Designing a minibinder against SUS1

A phenylalanine on the target, with side chains from two binder helices gathered around its ring, is the landmark of this site. The target is the transcription and mRNA export factor SUS1 from Meyerozyma guilliermondii, and the binder is a 74-residue minibinder. Nothing here is measured: both the structures and the effects on binding are computed predictions.

Target sequence: MSQDELDQIRAKIQDHLISSGNYELINKQLKLKLYENGWYDKVGQLATTELQQEDNKNLTFERLYAMVKPQAESMVPDEVRQEIMTRIREYLEDVIQ

Starting binder: MLSEEEIEEIPMALIEKRIKYLLIKVLSLVAVRQYGEHFTPEQIEELERMIEEGEEPGEEVIEMLRRILRRRRQ

Modelled complex:
Amino acid sequence: MSQDELDQIRAKIQDHLISSGNYELINKQLKLKLYENGWYDKVGQLATTELQQEDNKNLTFERLYAMVKPQAESMVPDEVRQEIMTRIREYLEDVIQ
Amino acid sequence: MLSEEEIEEIPMALIEKRIKYLLIKVLSLVAVRQYGEHFTPEQIEELERMIEEGEEPGEEVIEMLRRILRRRRQ
Repeated sequence: MSQDELDQIRAKIQDHLISSGNYELINKQLKLKLYENGWYDKVGQLATTELQQEDNKNLTFERLYAMVKPQAESMVPDEVRQEIMTRIREYLEDVIQ
Repeated sequence: MLSEEEIEEIPMALIEKRIKYLLIKVLSLVAVRQYGEHFTPEQIEELERMIEEGEEPGEEVIEMLRRILRRRRQ
């Protein structure tokens, strides 16, 4: 399966999640769990620190994103990822069957 | 027909896409709060509302963030 075909399937699944209301529920749960784990505060502090450095006076938004992204993604607890993946997987199994 | 590998990959891609969006949202709010001094308090509140309420930042929001960070270089 090509990457383009996989991207199209992913988009159709996302549309299905949205129309069923599950996308909204999953997004709210992810947001809440990240908030409870302090992810927003940690990422915000990291970004603030990078923007305040003298070497970064000319930092574009795209560069800030690239600098922060790896650390921010690593700060997401594996248990949060797995919980949300399980909910999406359960939805997909119901729809496919 | 999706393979077992492709079925597991789809939920992973959806979560990572959502995490990217939330990251952009956080960075946008940091930029507005730290470097929005050239905007009125009403304009700052409107930008923050657009960022908070949107699922993904639109091109208008991204362009405003670019302007904010450009002004920081002055």

That phenylalanine is target F61, and it meets I24 and L27 from binder helix 1 and L65 and L69 from helix 3. Helix 1 supplies most of the interface, laying nonpolar side chains along the target from M85 and I88, past W39 and Y65, to G44 and A47. Each variant is compared with its parent, the best design up to that point.

Variant 1. From what the model says, E16->D with Q34->Y likely has little effect on binding. Both sit in helix 1. The shorter aspartate keeps the salt bridge to target R81 and is no longer close to the like charge of target E73. The tyrosine gives up glutamine's hydrogen bond to target T48 for one to the backbone of target L51, and rests against L51 and Q52. These may be even trades, and the starting design remains the parent.

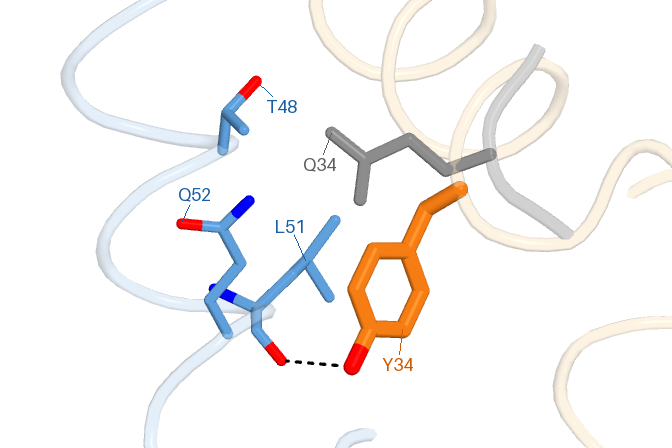
Q34->Y, with the old side chain in gray, the new one in orange, and target T48, L51 and Q52 in blue. Here and below, any dashes link polar atoms that lie close in one sampled model; the discussion ignores those that don't recur across predictions.

Variant 2. E16->Q with V26->I leaves the binder's predicted hold on the target looser. Neutral glutamine avoids repulsion from target E73 but forfeits the salt bridge to R81. Further along helix 1, isoleucine keeps valine's contacts with target Y40 and V43 and also reaches W39. The lost charge pair is a possible cause, though this variant cannot separate the two substitutions. Neither is kept.

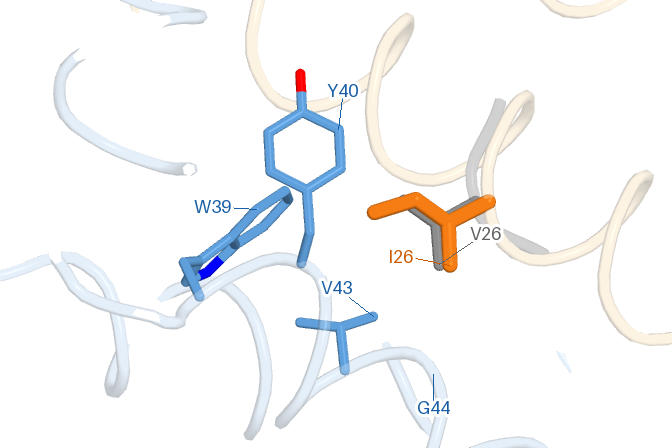
V26->I beside target W39, Y40, V43 and G44.

Variant 3. For V30->M with E55->Q, computed binding is lower. In the parent, V30 of helix 1 lies against target G44 and A47, while the binder's loop residue E55 only grazes target Y23 and N27. The model cannot place this variant reliably, so there are no new contacts to interpret. A long methionine might crowd the close approach that glycine and alanine allow, but that is conjecture. The parent stands.

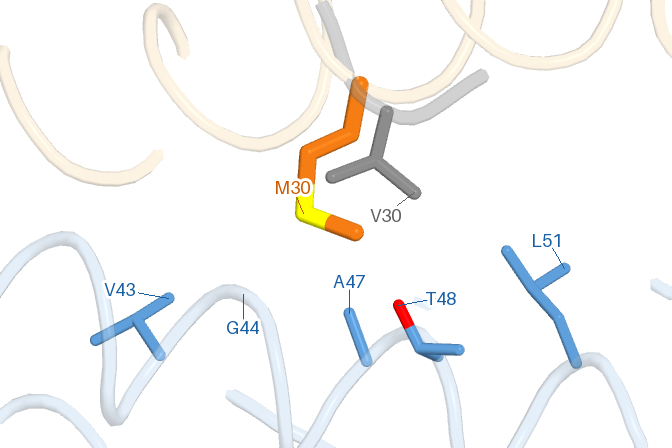
V30->M near target G44, A47 and T48.

Variant 4. Against the parent, I15->L with L23->I is predicted to give a better binder. Both helix 1 substitutions preserve side-chain size and move a branch point. Position 15 keeps target I84 and M85, leaves I88, and picks up L30 and R81. Position 23 keeps target Y65, K69 and A72 and adds W39. A closer match of nonpolar shapes is the likely explanation, at either position or both. The pair is carried forward.

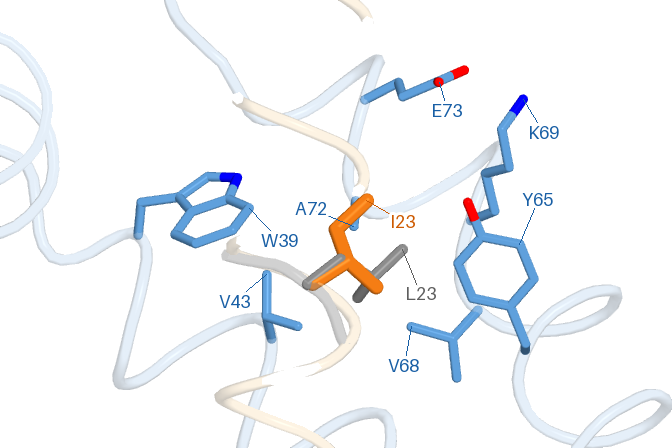
L23->I among target W39, Y65, K69 and A72.

Variant 5. The model suggests that Q34->R with L69->F enhances binding. Binder Q34 only brushes target T48 and Q52 in this parent, whereas the longer arginine lies against L51 and Q52. In helix 3, leucine contacts just target F61, but phenylalanine also reaches L51, T60 and L64. Nearby, binder R72 shifts a hydrogen bond from the backbone of target L51 to that of L59. The ring plausibly fills this largely nonpolar patch more fully, although arginine may share the credit. Both substitutions join the parent.

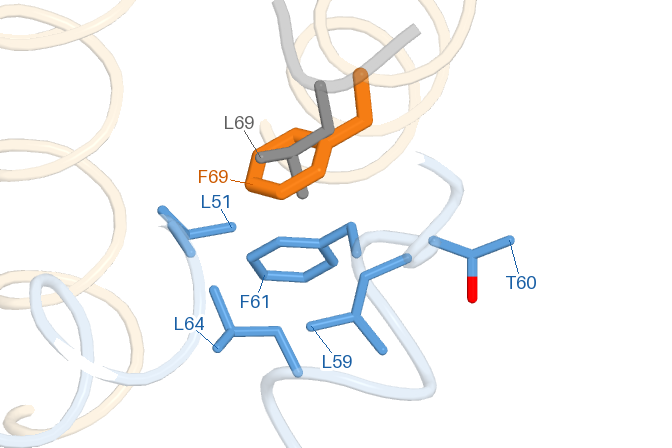
L69->F with target L51, L59, T60, F61 and L64.

Variant 6. I23->A loosens the binder's modelled hold. Isoleucine at this helix 1 position spans target W39, Y65, K69 and A72, while alanine's methyl group scarcely reaches W39 and A72. Some contacts shift elsewhere, but with a single substitution the loss can be traced to position 23, probably because nonpolar surface is left uncovered. The parent keeps I23.

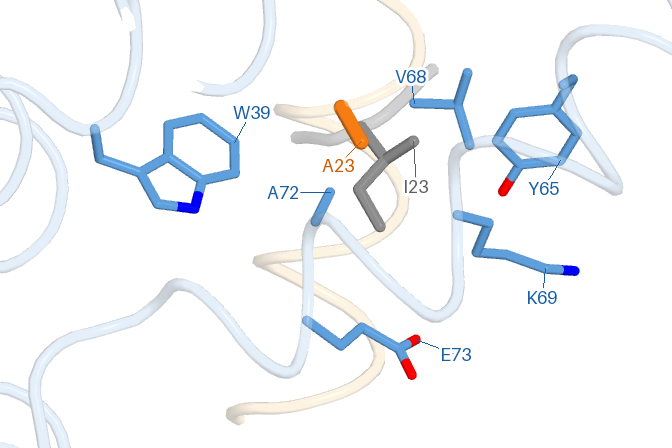
I23->A among target W39, Y65, K69 and A72.

Variant 7. With R18->I and I19->K, both in helix 1, expected binding is lower. Arginine hydrogen bonds to target Y23 and N27; isoleucine still touches both, along with L30, but its side chain cannot form such bonds. Binder I19 rests on target V76, whereas lysine makes only glancing contact with V76 and E73. Either the lost hydrogen bonds or a charge placed at a nonpolar contact could be responsible. Both substitutions are dropped.

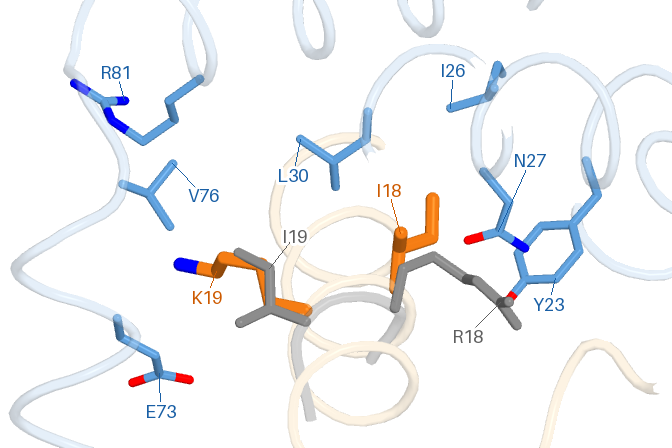
R18->I and I19->K with target Y23, N27, L30, E73 and V76.

Variant 8. K25->Q with L65->F is predicted to make a poorer binder than the parent. Glutamine in helix 1 removes a positive charge close to target K31, which in principle relieves repulsion. In helix 3, phenylalanine meets target F61 just as leucine does and finds no new partner. Elsewhere, binder E8 loses its salt bridge to target R89 while binder E16 gains one to target R81. The ring may fit awkwardly, but the contacts offer no clear explanation. The parent is unchanged.

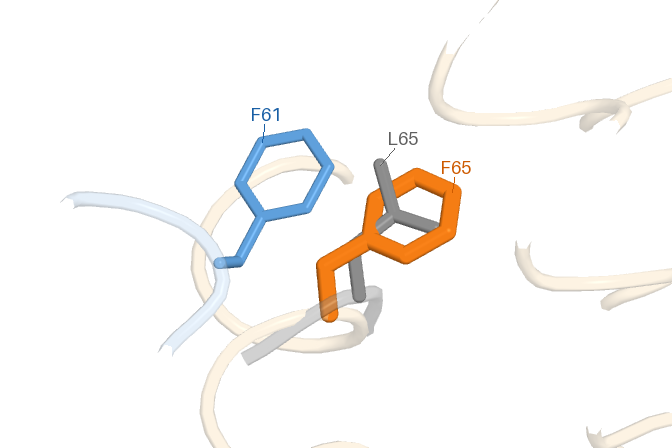
L65->F next to target F61.

Variant 9. According to the model, L65->I likely enhances binding slightly. Old and new side chains both lie against target F61. Elsewhere, binder E55 settles against target Y23, and binder V30 loses touch with target G44. Branching nearer the backbone may suit the neighbouring ring a little better, though the contacts do not establish this. I65 is carried forward.

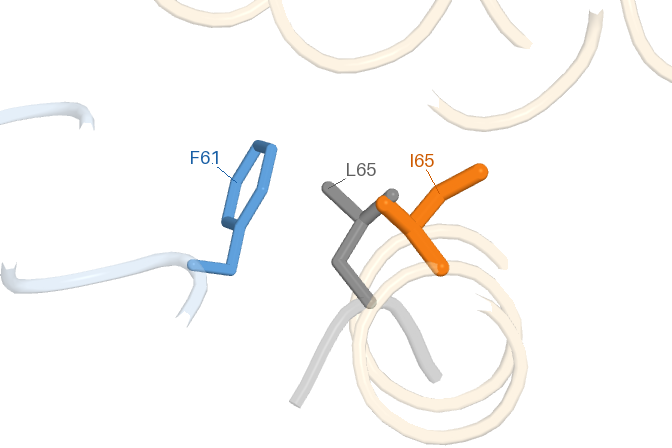
L65->I next to target F61.

Variant 10. V26->I, now alone, leaves the predicted hold about as it was. Isoleucine again adds target W39 to the contacts with Y40 and V43, so touching more of the target is not automatically a gain. The result also points toward E16->Q as the liability in variant 2, with the caution that the parent has since changed. V26 stays.

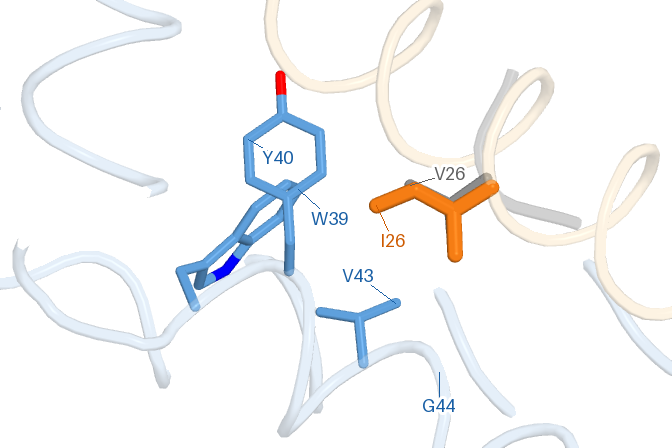
V26->I beside target W39, Y40, V43 and G44.

Variant 11. For P11->V with S28->L, computed binding is roughly steady. Early in helix 1, valine retains proline's contacts with target M85, I88 and R89 but loses L92. Later in that helix, leucine leans on target F61, which serine hardly reaches. A small loss and a small gain may cancel, or neither may matter much. Neither substitution is adopted.

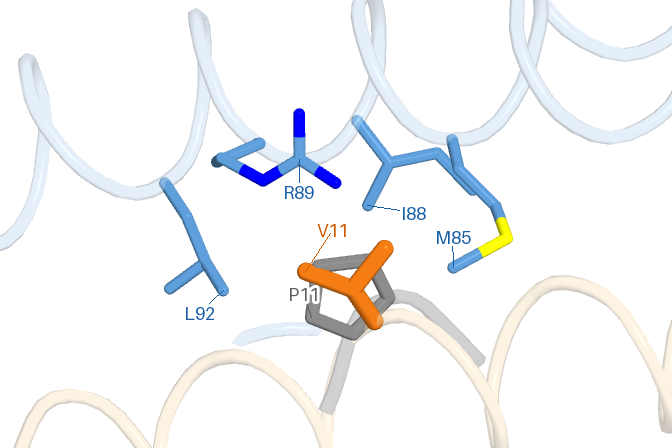
P11->V with target M85, I88, R89 and L92.

Variant 12. Relative to the parent, V32->L with G58->S is predicted to yield a better binder. Position 32 is in helix 1 and position 58 in a loop, and neither has a lasting contact with the target before or after. Binder V30 regains target G44 and binder L2 loses target I96, which does little to explain the result. Leucine favors a helix more than valine does, and serine is less flexible than glycine, so the effect may act through the binder's own fold. Both pass into the parent.

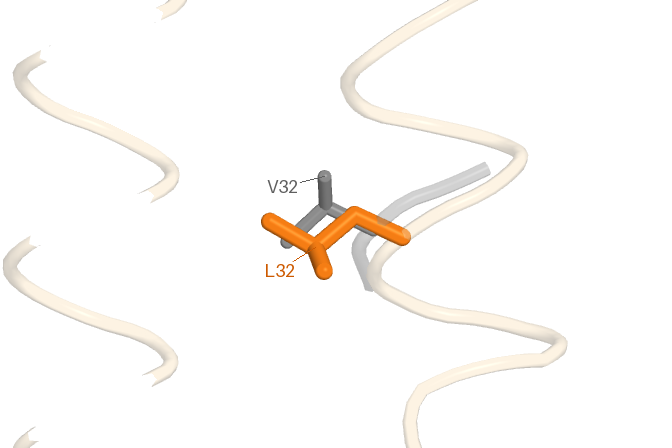
V32->L, with no target residue near enough to be drawn.

Variant 13. The model indicates that E8->I likely makes little difference to binding. Glutamate, early in helix 1, lies against target R89 and forms a salt bridge with it, while isoleucine merely skims target M85. The binder's L2 also moves from target I9 to I13, L92 and I96. The salt bridge seems dispensable, or else that rearrangement compensates for it. E8 is retained.

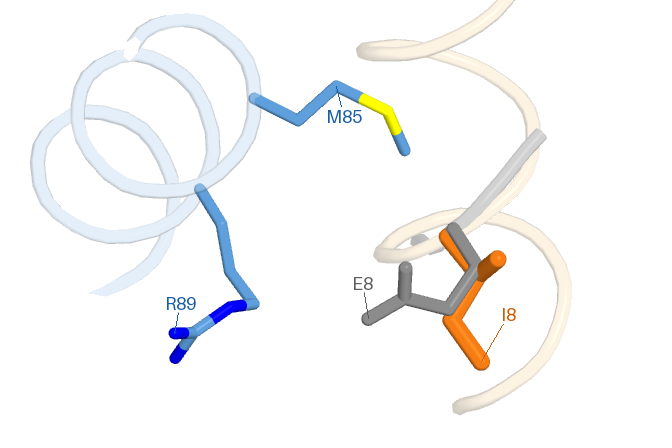
E8->I near target M85 and R89.

Variant 14. E6->F with S28->W leaves the predicted hold far looser. In helix 1, position 6 moves from target M1 to R10, and tryptophan presses on target F61, which serine only approaches. The changes spread: binder K17 loses its hydrogen bond to target Q14, binder L22 leaves target K31, and binder L14 now meets target Y23. This suggests that one or both bulky rings displace the helix. Neither is kept.

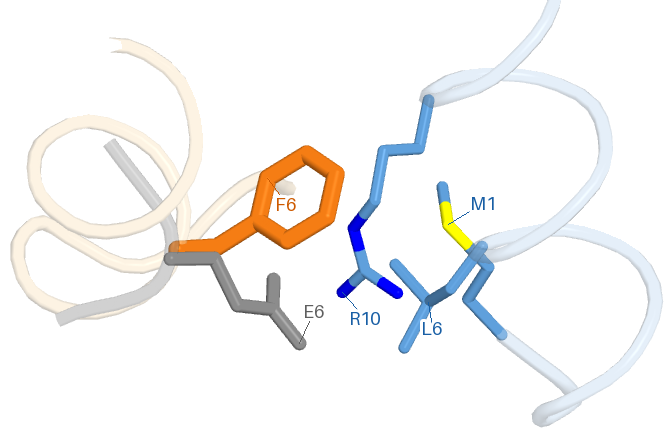
E6->F with target M1, L6 and R10.

The best design overall is variant 12, which carries I15->L, L23->I, V32->L, Q34->R, G58->S, L65->I and L69->F. It is predicted to bind far better than the starting design, although confidence in its modelled interface is only moderate.

Final binder: MLSEEEIEEIPMALLEKRIKYLIIKVLSLVALRRYGEHFTPEQIEELERMIEEGEEPSEEVIEMIRRIFRRRRQ

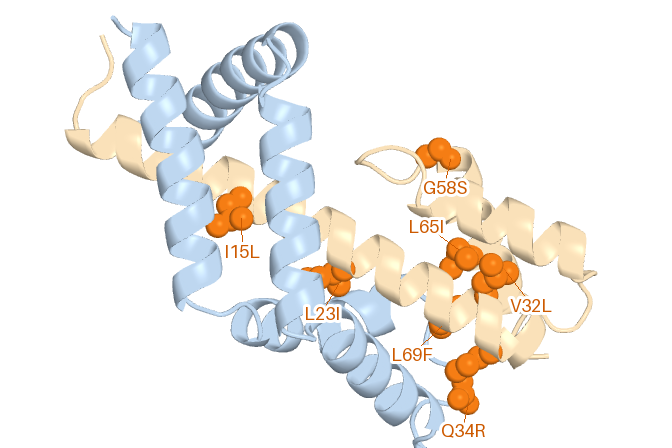
The final complex, with the target in pale blue, the binder in pale orange, and side chains that differ from the start as orange spheres.

Against this target, the predictions favor a long nonpolar face on binder helix 1, built from positions 15, 19, 22, 23, 26, 27 and 30. The clearest evidence is at 23, where isoleucine beside target W39 and Y65 outperforms alanine. Around target F61, they favor isoleucine at binder position 65 by a slight margin, and phenylalanine at 69 together with arginine at 34. Leucine at 15 is likewise supported only as part of a pair, as are L32 and S58, which lack steady target contacts. Binder positions 8 and 26 accept isoleucine without benefit.

The other cautions come from paired substitutions and are less certain. The predictions favor keeping a hydrogen-bonding side chain at binder position 18, a nonpolar one at 19, a compact one at 30 and perhaps an acid at 16. They disfavor the variants that put aromatic rings at 6, 28 or 65.